# A nanobody against an alpha-glucosidase C-terminal domain-containing protein

An arginine stands out among the aromatic and aliphatic side chains on one β-sheet face of the target, an alpha-glucosidase C-terminal domain-containing protein from *Butyrivibrio fibrisolvens*. All structures and binding effects described here were computed, and none was measured.

Target sequence, possibly a single domain: MFAFTRSYKDSTIICIYNLSKRQQSEFDLSQILTGDEEVLFSGVNGAYQEGGDNPYARDNLDPWSFYILVR

Starting nanobody: EVQLQASGGGLVQPGGSLRLSCAASGIIFSLLDMSWYRQAPGKQREVVATILSQGKTGYQDSVEGRFTISRDMAKNTVYLQMNSLKPEDTAVYFCNAIYIGRGVYDYWGQGTQVTVSS

In silico complex, binder last:
């Protein structure tokens, strides 16, 4: 898993990527996310979409998934 | 106006090679997370390779070891070098960019056809 943030004045963009064929389960997304963030773009099993569910409660990331969120 | 222009597709024999290019204009290239996607007839569009703005790369299992994503920061261009091509690589290939700056925006290039057949 690769995660990073960028902040601009009143907002923080959170990017979370699983760039591997393996489910990633060695992390706790609740240390990064509050659950109130809006998902702007996401990918699930390699399929791109606008929006998506906030992964706050997840203890794993699917293969080839990503989330771009704003708080 | 932001544009992504994909090129380099064509007809090639199995075992052959192609290099796709995706030139980005009108945008700060260093802030882009860029990916190649492909869509075969009757199939869902799927990710092939990704290069993040920080330079990290990732590859779909079916292409790892055969395809290489790279970029030229001076030419604002991302490449997909495709080696050891197989008939199952036949698809329309699309470049995608997610800009992460003052706002967050996605961009898609027009597709370029890759056909692998004897």
């Amino acid at each position: 898993m690769f995660a990073f943030t960028r902040s601009y004045k009143d907002s923080t963009i959170i990017c979370i990527y699983n760039l591997s064929k393996r489910q990633q389960s060695e992390f706790d997304l609740s240390q990064i996310l509050t659950g109130d963030e809006e998902v702007l773009f996401s990918g699930v099993n390699g399929a791109y979409q606008e929006g998506g569910d906030n992964p706050y409660a997840r203890d794993n990331l699917d293969p080839w998934s990503f989330y771009i969120l704003v708080r | 106006e932001v544009q992504l222009q994909a090129s380099g597709g064509g007809l090639v024999q199995p075992g052959g090679s192609l290099r796709l290019s995706c030139a980005a204009s009108g945008i700060i290239f260093s802030l882009l997370d860029m990916s190649w996607y492909r869509q075969a007839p009757g199939k869902q569009r799927e990710v092939v390779a990704t290069i993040l703005s920080q330079g990290k790369t990732g590859y779909q299992d079916s292409v790892e070891g055969r395809f290489t994503i790279s970029r030229d920061m001076a030419k604002n261009t991302v490449y997909l070098q495709m080696n050891s091509l197989k008939p199952e690589d036949t698809a329309v290939y699309f470049c995608n960019a997610i800009y992460i700056g003052r706002g967050v925006y996605d961009y898609w290039g027009q597709g370029t056809q890759v056909t692998v057949s004897s």

Numbering runs sequentially along each chain and follows no antibody scheme. Each candidate carried substitutions in the parent, the best nanobody up to that point.

## The binding loops across the sheet

The first candidate combined Asp33Ser, Gly58Ser, Ile100Tyr and Tyr105Leu. Binder Asp33 had hydrogen-bonded to target Tyr17, and Ile100 had rested on target Ile13 and Cys15; the other two made marginal contacts. Predicted binding was greatly reduced. No reliable pose emerged, and no single substitution could be blamed.

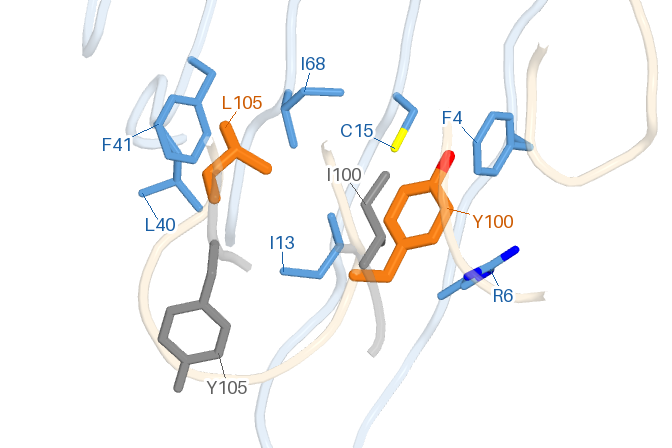
Ile100Tyr and Tyr105Leu overlaid on the parent's pose near target Ile13, Cys15 and Phe41, with old side chains gray, new ones orange and target residues blue. Only one of the repeated predictions is pictured each time, with dashes for its possible hydrogen bonds; the text counts only contacts that most of the models share.

Thr50Val altered a CDR2 residue lying against target Leu19. The candidate scored below the parent and could not be placed confidently. Because valine nearly matches threonine in shape, the hydroxyl may have mattered.

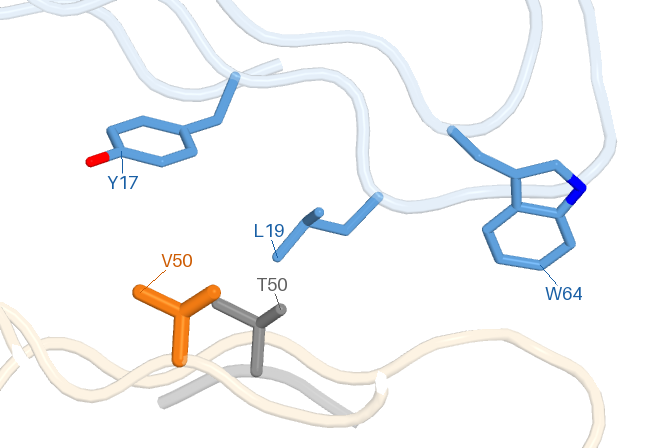
Thr50Val beside target Tyr17, Leu19 and Trp64.

Ser53Phe, Gly101Phe, Arg102Tyr and Asp106Pro came together. Binder Ser53 and Asp106 had hydrogen-bonded to target Arg6 and Tyr48, respectively, while the other two grazed target Tyr8. This was a poorer predicted binder, with no dependable pose to explain why.

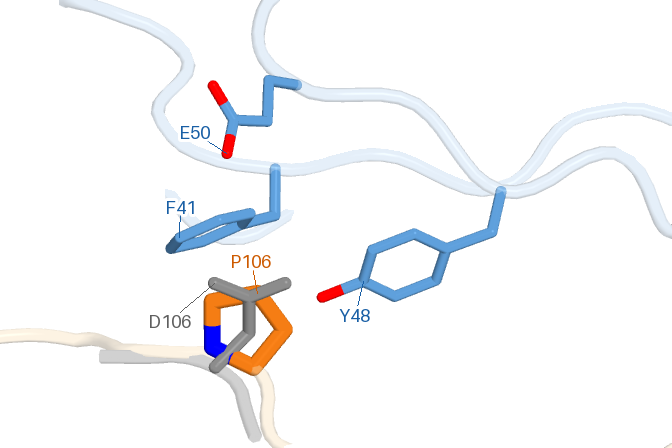
Asp106Pro, one of the combined substitutions, near target Phe41, Tyr48 and Glu50.

Asp106Pro was then made alone, removing a CDR3 carboxylate that touched target Phe41 and Tyr48 and lay near target Glu50. Predicted binding was essentially unchanged, and the parent was retained. Proline kept only the Phe41 contact, so relief of charge repulsion may have offset the lost hydrogen bond. The preceding decline probably involved the other substitutions.

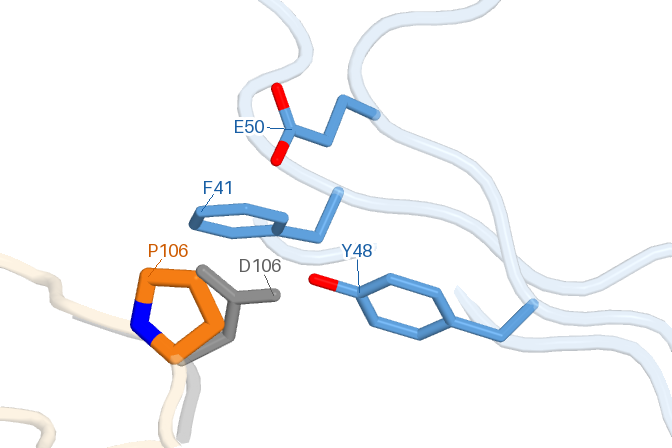
Asp106Pro alone, with target Phe41, Tyr48 and Glu50.

Gln54Ile replaced a polar CDR2 side chain resting on target Phe2 and Phe4. It was predicted to stabilize the complex and was carried forward. Isoleucine retained the Phe4 contact, where a hydrocarbon plausibly suited the ring better than an amide. Binder Leu31 also reached target Arg6, and the backbone hydrogen bond of binder Ile100 moved from Arg6 to target Tyr8.

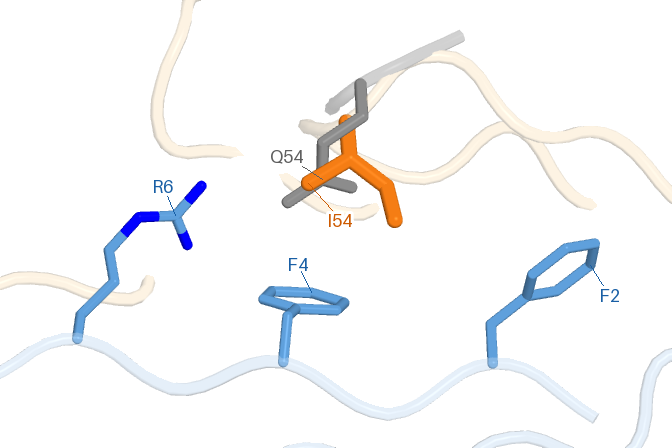
Gln54Ile with target Phe2, Phe4 and Arg6.

The next candidate carried Ser30Thr, Tyr59Gly, Ile100Asn and Gly101Gln. Binder Tyr59 had formed a backbone hydrogen bond with target Trp64, Ile100 had covered target Ile13 and Cys15, and the other two were peripheral. It scored far below the parent. Binder Gln101 gained a hydrogen bond to target Arg6, but the Trp64 bond disappeared and Asn100 lost Ile13. An amide on this nonpolar patch may have contributed.

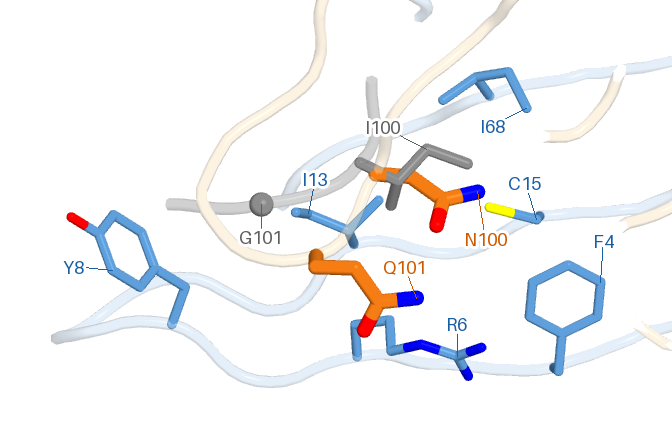
Ile100Asn and Gly101Gln near target Arg6, Tyr8, Ile13 and Cys15.

## CDR2 and CDR1 around target Arg6, Tyr17 and Leu19

Thr57Val changed a residue that only brushed target Leu19. The candidate scored about level with the parent and was not kept. Valine remained just as peripheral, which probably explained the indifference.

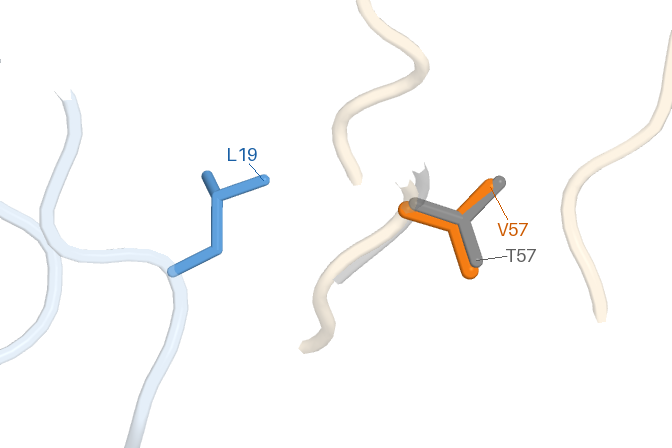
Thr57Val beside target Leu19.

Leu52Gln replaced a leucine nestled among target Phe2, Tyr17 and Leu19. It was predicted to destabilize the complex severely, and no pose was trustworthy. This hydrophobic cluster probably could not satisfy a buried amide.

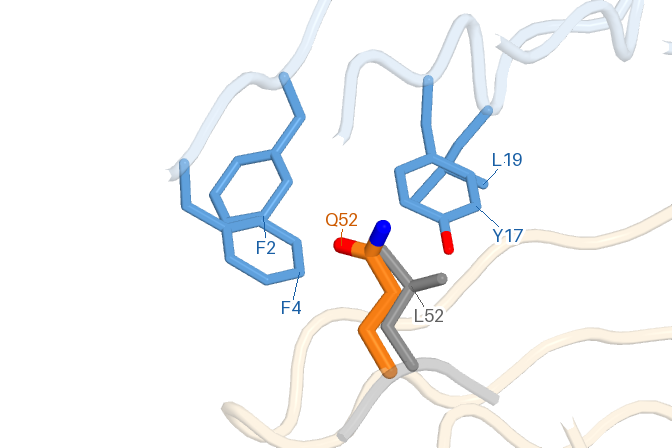
Leu52Gln among target Phe2, Phe4, Tyr17 and Leu19.

Ser53Asp put a charge where serine had hydrogen-bonded to target Arg6. By the score, the candidate was far inferior. A salt bridge to Arg6 formed, but binder Leu31, Asp33 and Ile54 lost their packing against target Arg6, Tyr17 and Phe4, respectively. The ion pair apparently did not repay the disturbance around it.

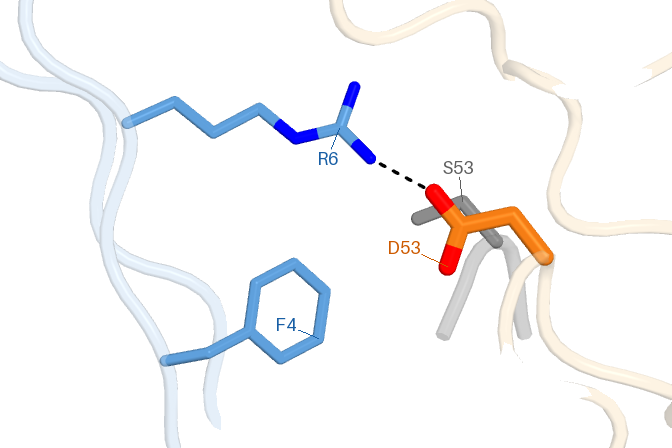
Ser53Asp with target Phe4 and Arg6.

In CDR1, Asp33Val removed a carboxylate that lay against target Tyr17 and hydrogen-bonded to it. Predicted binding improved, making this the new parent. Valine kept the packing, perhaps at a lower cost in shedding water. Binder Asp61 gained a salt bridge to target Lys21, and binder Asn96 a hydrogen bond to target Tyr48, while bonds to target Gly46 and Arg6 were lost. The cause therefore need not have been local.

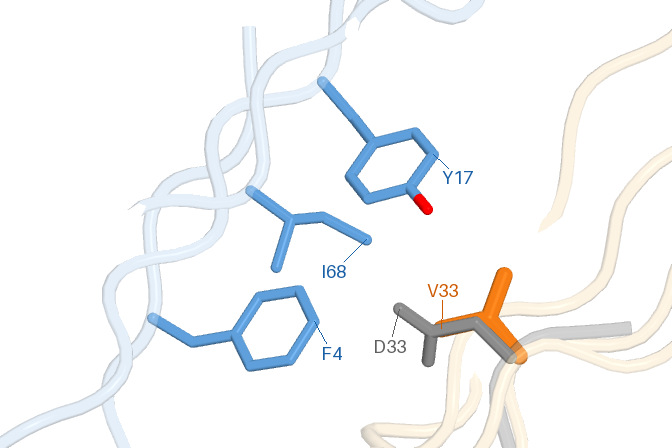
Asp33Val with target Phe4, Tyr17 and Ile68.

## CDR3 and the flanks of CDR2

Lys56Val, Asn96Trp, Val104Trp and Asp106Leu were introduced jointly. Binder Lys56 had touched target Phe2, Asn96 and Asp106 had bonded to target Tyr48, and Val104 had sat among target Ile13, Leu40, Phe41 and Ile68. The result was a much poorer predicted binder. The pose shifted, both side-chain positions lost their bonds to Tyr48, and binder Trp104 exchanged Phe41 and Ile68 for target Tyr8 and Val70. The tryptophans may have been too bulky for the original fit.

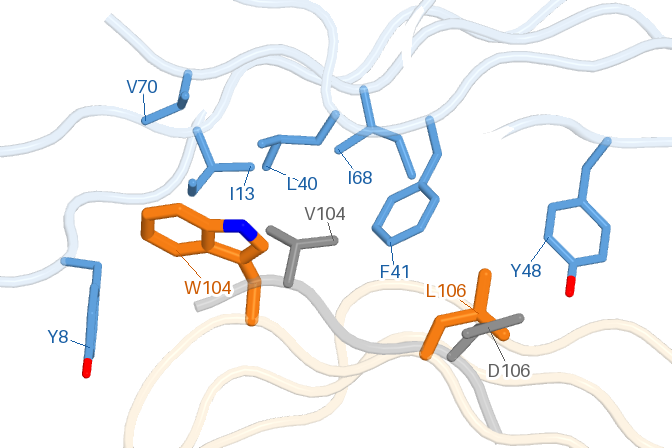
Val104Trp and Asp106Leu near target Tyr8, Ile13, Leu40, Phe41 and Tyr48.

Another candidate combined Thr50Leu, Leu52Val, Ile100Phe and Gly101Asp. The first two positions had met the cluster around target Leu19, Ile100 had contacted target Ile13, Cys15 and Ile68, and Gly101 had skimmed target Tyr8. Predicted binding fell sharply, and the pose was uncertain. Reshaping both hydrophobic patches at once may have spoiled the fit.

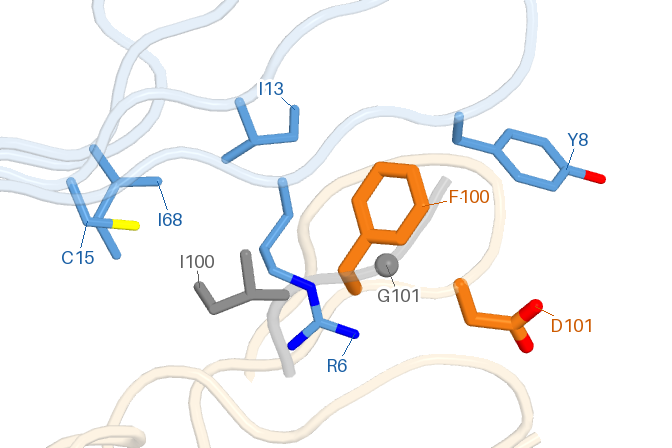
Ile100Phe and Gly101Asp near target Tyr8, Ile13, Cys15 and Ile68.

Gly58Arg added a long, charged side chain where glycine had lightly touched target Leu19 and Trp64. It scored far below the parent and gave no reliable pose. There may have been too little room for arginine.

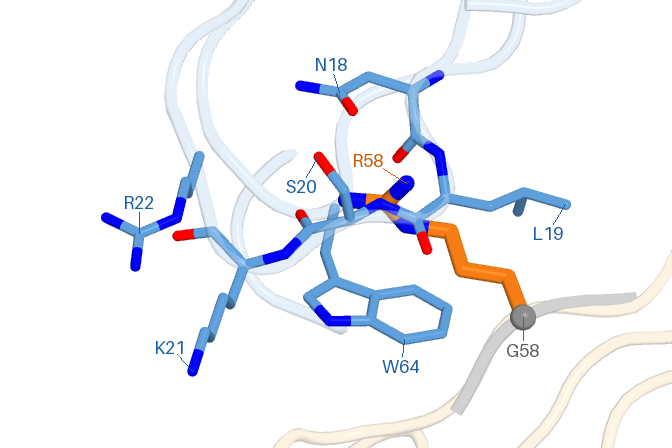
Gly58Arg overlaid on the parent's pose near target Leu19, Lys21, Arg22 and Trp64.

Asn96Asp converted the amide bonded to target Tyr48 into a carboxylate. Predicted binding was reduced. Aspartate made no persistent target contact, suggesting that a charged group of the same size could not stand in for asparagine.

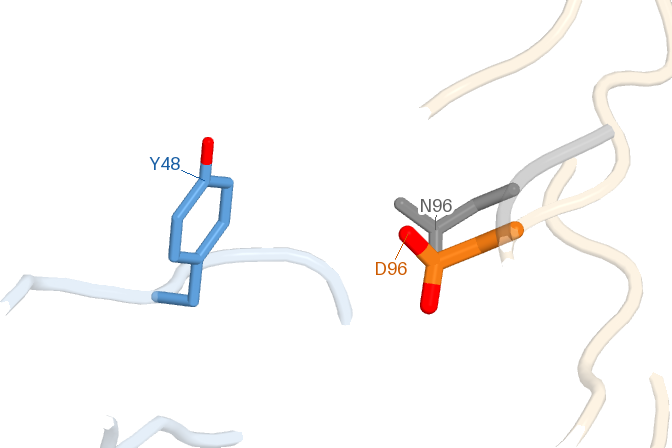
Asn96Asp beside target Tyr48.

Leu52Val, Ile100Tyr, Arg102Ile and Asp106Ser followed. On the target, the original residues had engaged the Tyr17 cluster, the Ile13 patch, Tyr8, and Phe41 with Tyr48, respectively. The combination was predicted to destabilize the complex strongly. Binder Val52 no longer reached target Phe4 or Tyr17, and Tyr100 lost target Ile13 and Ile68. The other two largely kept their partners, making positions 52 and 100 the likelier causes.

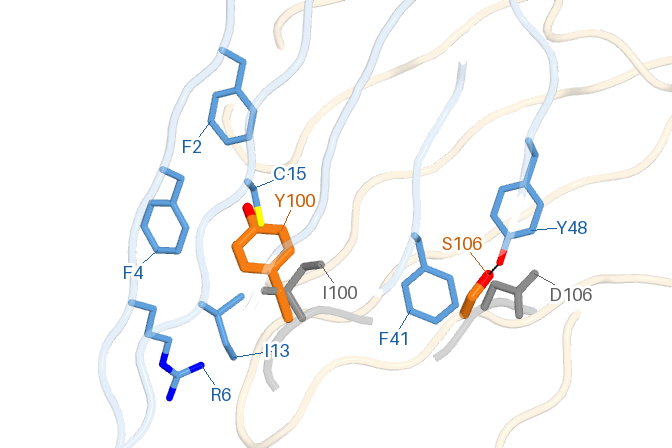
Ile100Tyr and Asp106Ser near target Phe4, Arg6, Cys15, Phe41 and Tyr48.

Asn96Gln lengthened the amide side chain that bonded to target Tyr48. This candidate was far inferior by the score. Glutamine scarcely met Tyr48, and binder Trp108 also lost its hydrogen bond to that residue, suggesting that the extra length upset the local geometry.

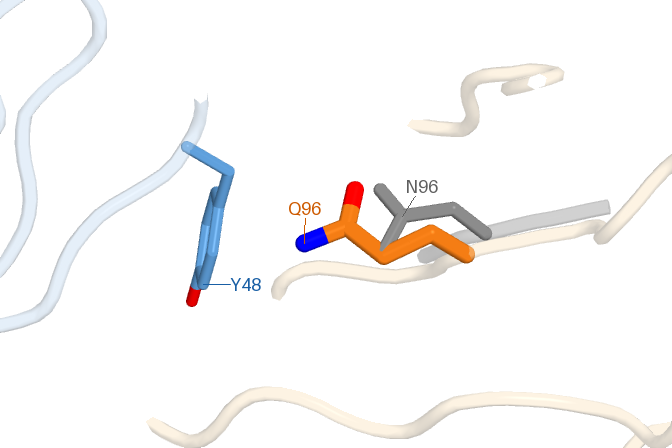
Asn96Gln beside target Tyr48.

Ser30Asp, Val33Asp, Tyr59Leu and Ile100Leu were made together. Binder Ser30 had lacked a steady contact, Val33 had rested on target Tyr17, Tyr59 had grazed target Leu19 and Trp64, and Ile100 had covered target Ile13, Cys15 and Ile68. The candidate scored above the parent and replaced it. Binder Leu100 kept Ile13 and Cys15 while trading Ile68 for target Phe4 and Arg6. The restored Asp33 bonded to Tyr17 again, binder Gln60 bonded to Trp64, and positions 30 and 59 made only slight contact. Leucine's different reach may have helped, although its effect was not isolated.

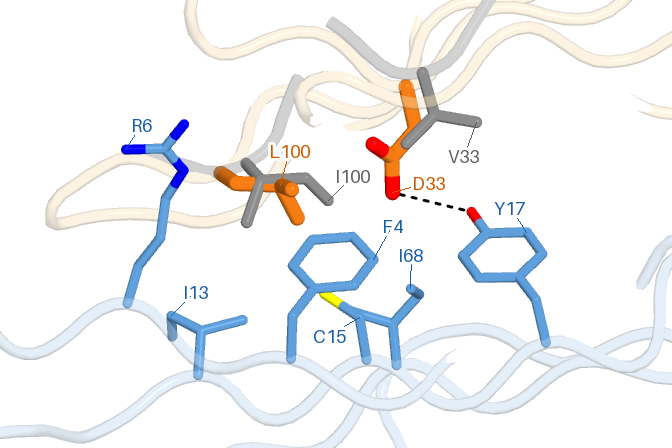
Ile100Leu and Val33Asp with target Phe4, Arg6, Ile13, Cys15 and Tyr17.

## The whole interface

That last candidate was the best overall and a far better predicted binder than the starting nanobody. It carried Ser30Asp, Gln54Ile, Tyr59Leu and Ile100Leu, with position 33 back at aspartate, and its interface was modelled confidently.

Final nanobody: EVQLQASGGGLVQPGGSLRLSCAASGIIFDLLDMSWYRQAPGKQREVVATILSIGKTGLQDSVEGRFTISRDMAKNTVYLQMNSLKPEDTAVYFCNAIYLGRGVYDYWGQGTQVTVSS

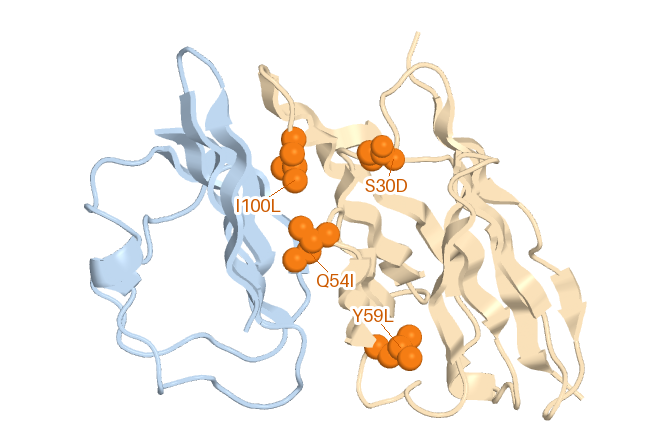
The final complex, with the target pale blue, the binder pale orange and side chains differing from the start as orange spheres.

The predictions favored medium-sized aliphatic side chains over the target's hydrophobic strands. Binder Leu52 lay on target Phe2, Tyr17 and Leu19, and binder Ile54 on target Phe4. In CDR3, Ile98, Leu100 and Val104 covered the surface from target Ile13 to Phe41. Aromatic or polar residues at binder position 100 appeared only in much poorer candidates, though always alongside other substitutions.

Around this core, the predictions favored keeping binder Thr50, a neutral Ser53 near target Arg6, a small Gly58, and the short amide of Asn96 beside target Tyr48, which binder Tyr37 and Trp108 also contacted. Binder position 33 accommodated aspartate or valine, with valine ahead in the only direct comparison. The models disfavored an amide at position 52, a large charged residue at 58, and a salt bridge gained at the expense of neighboring packing.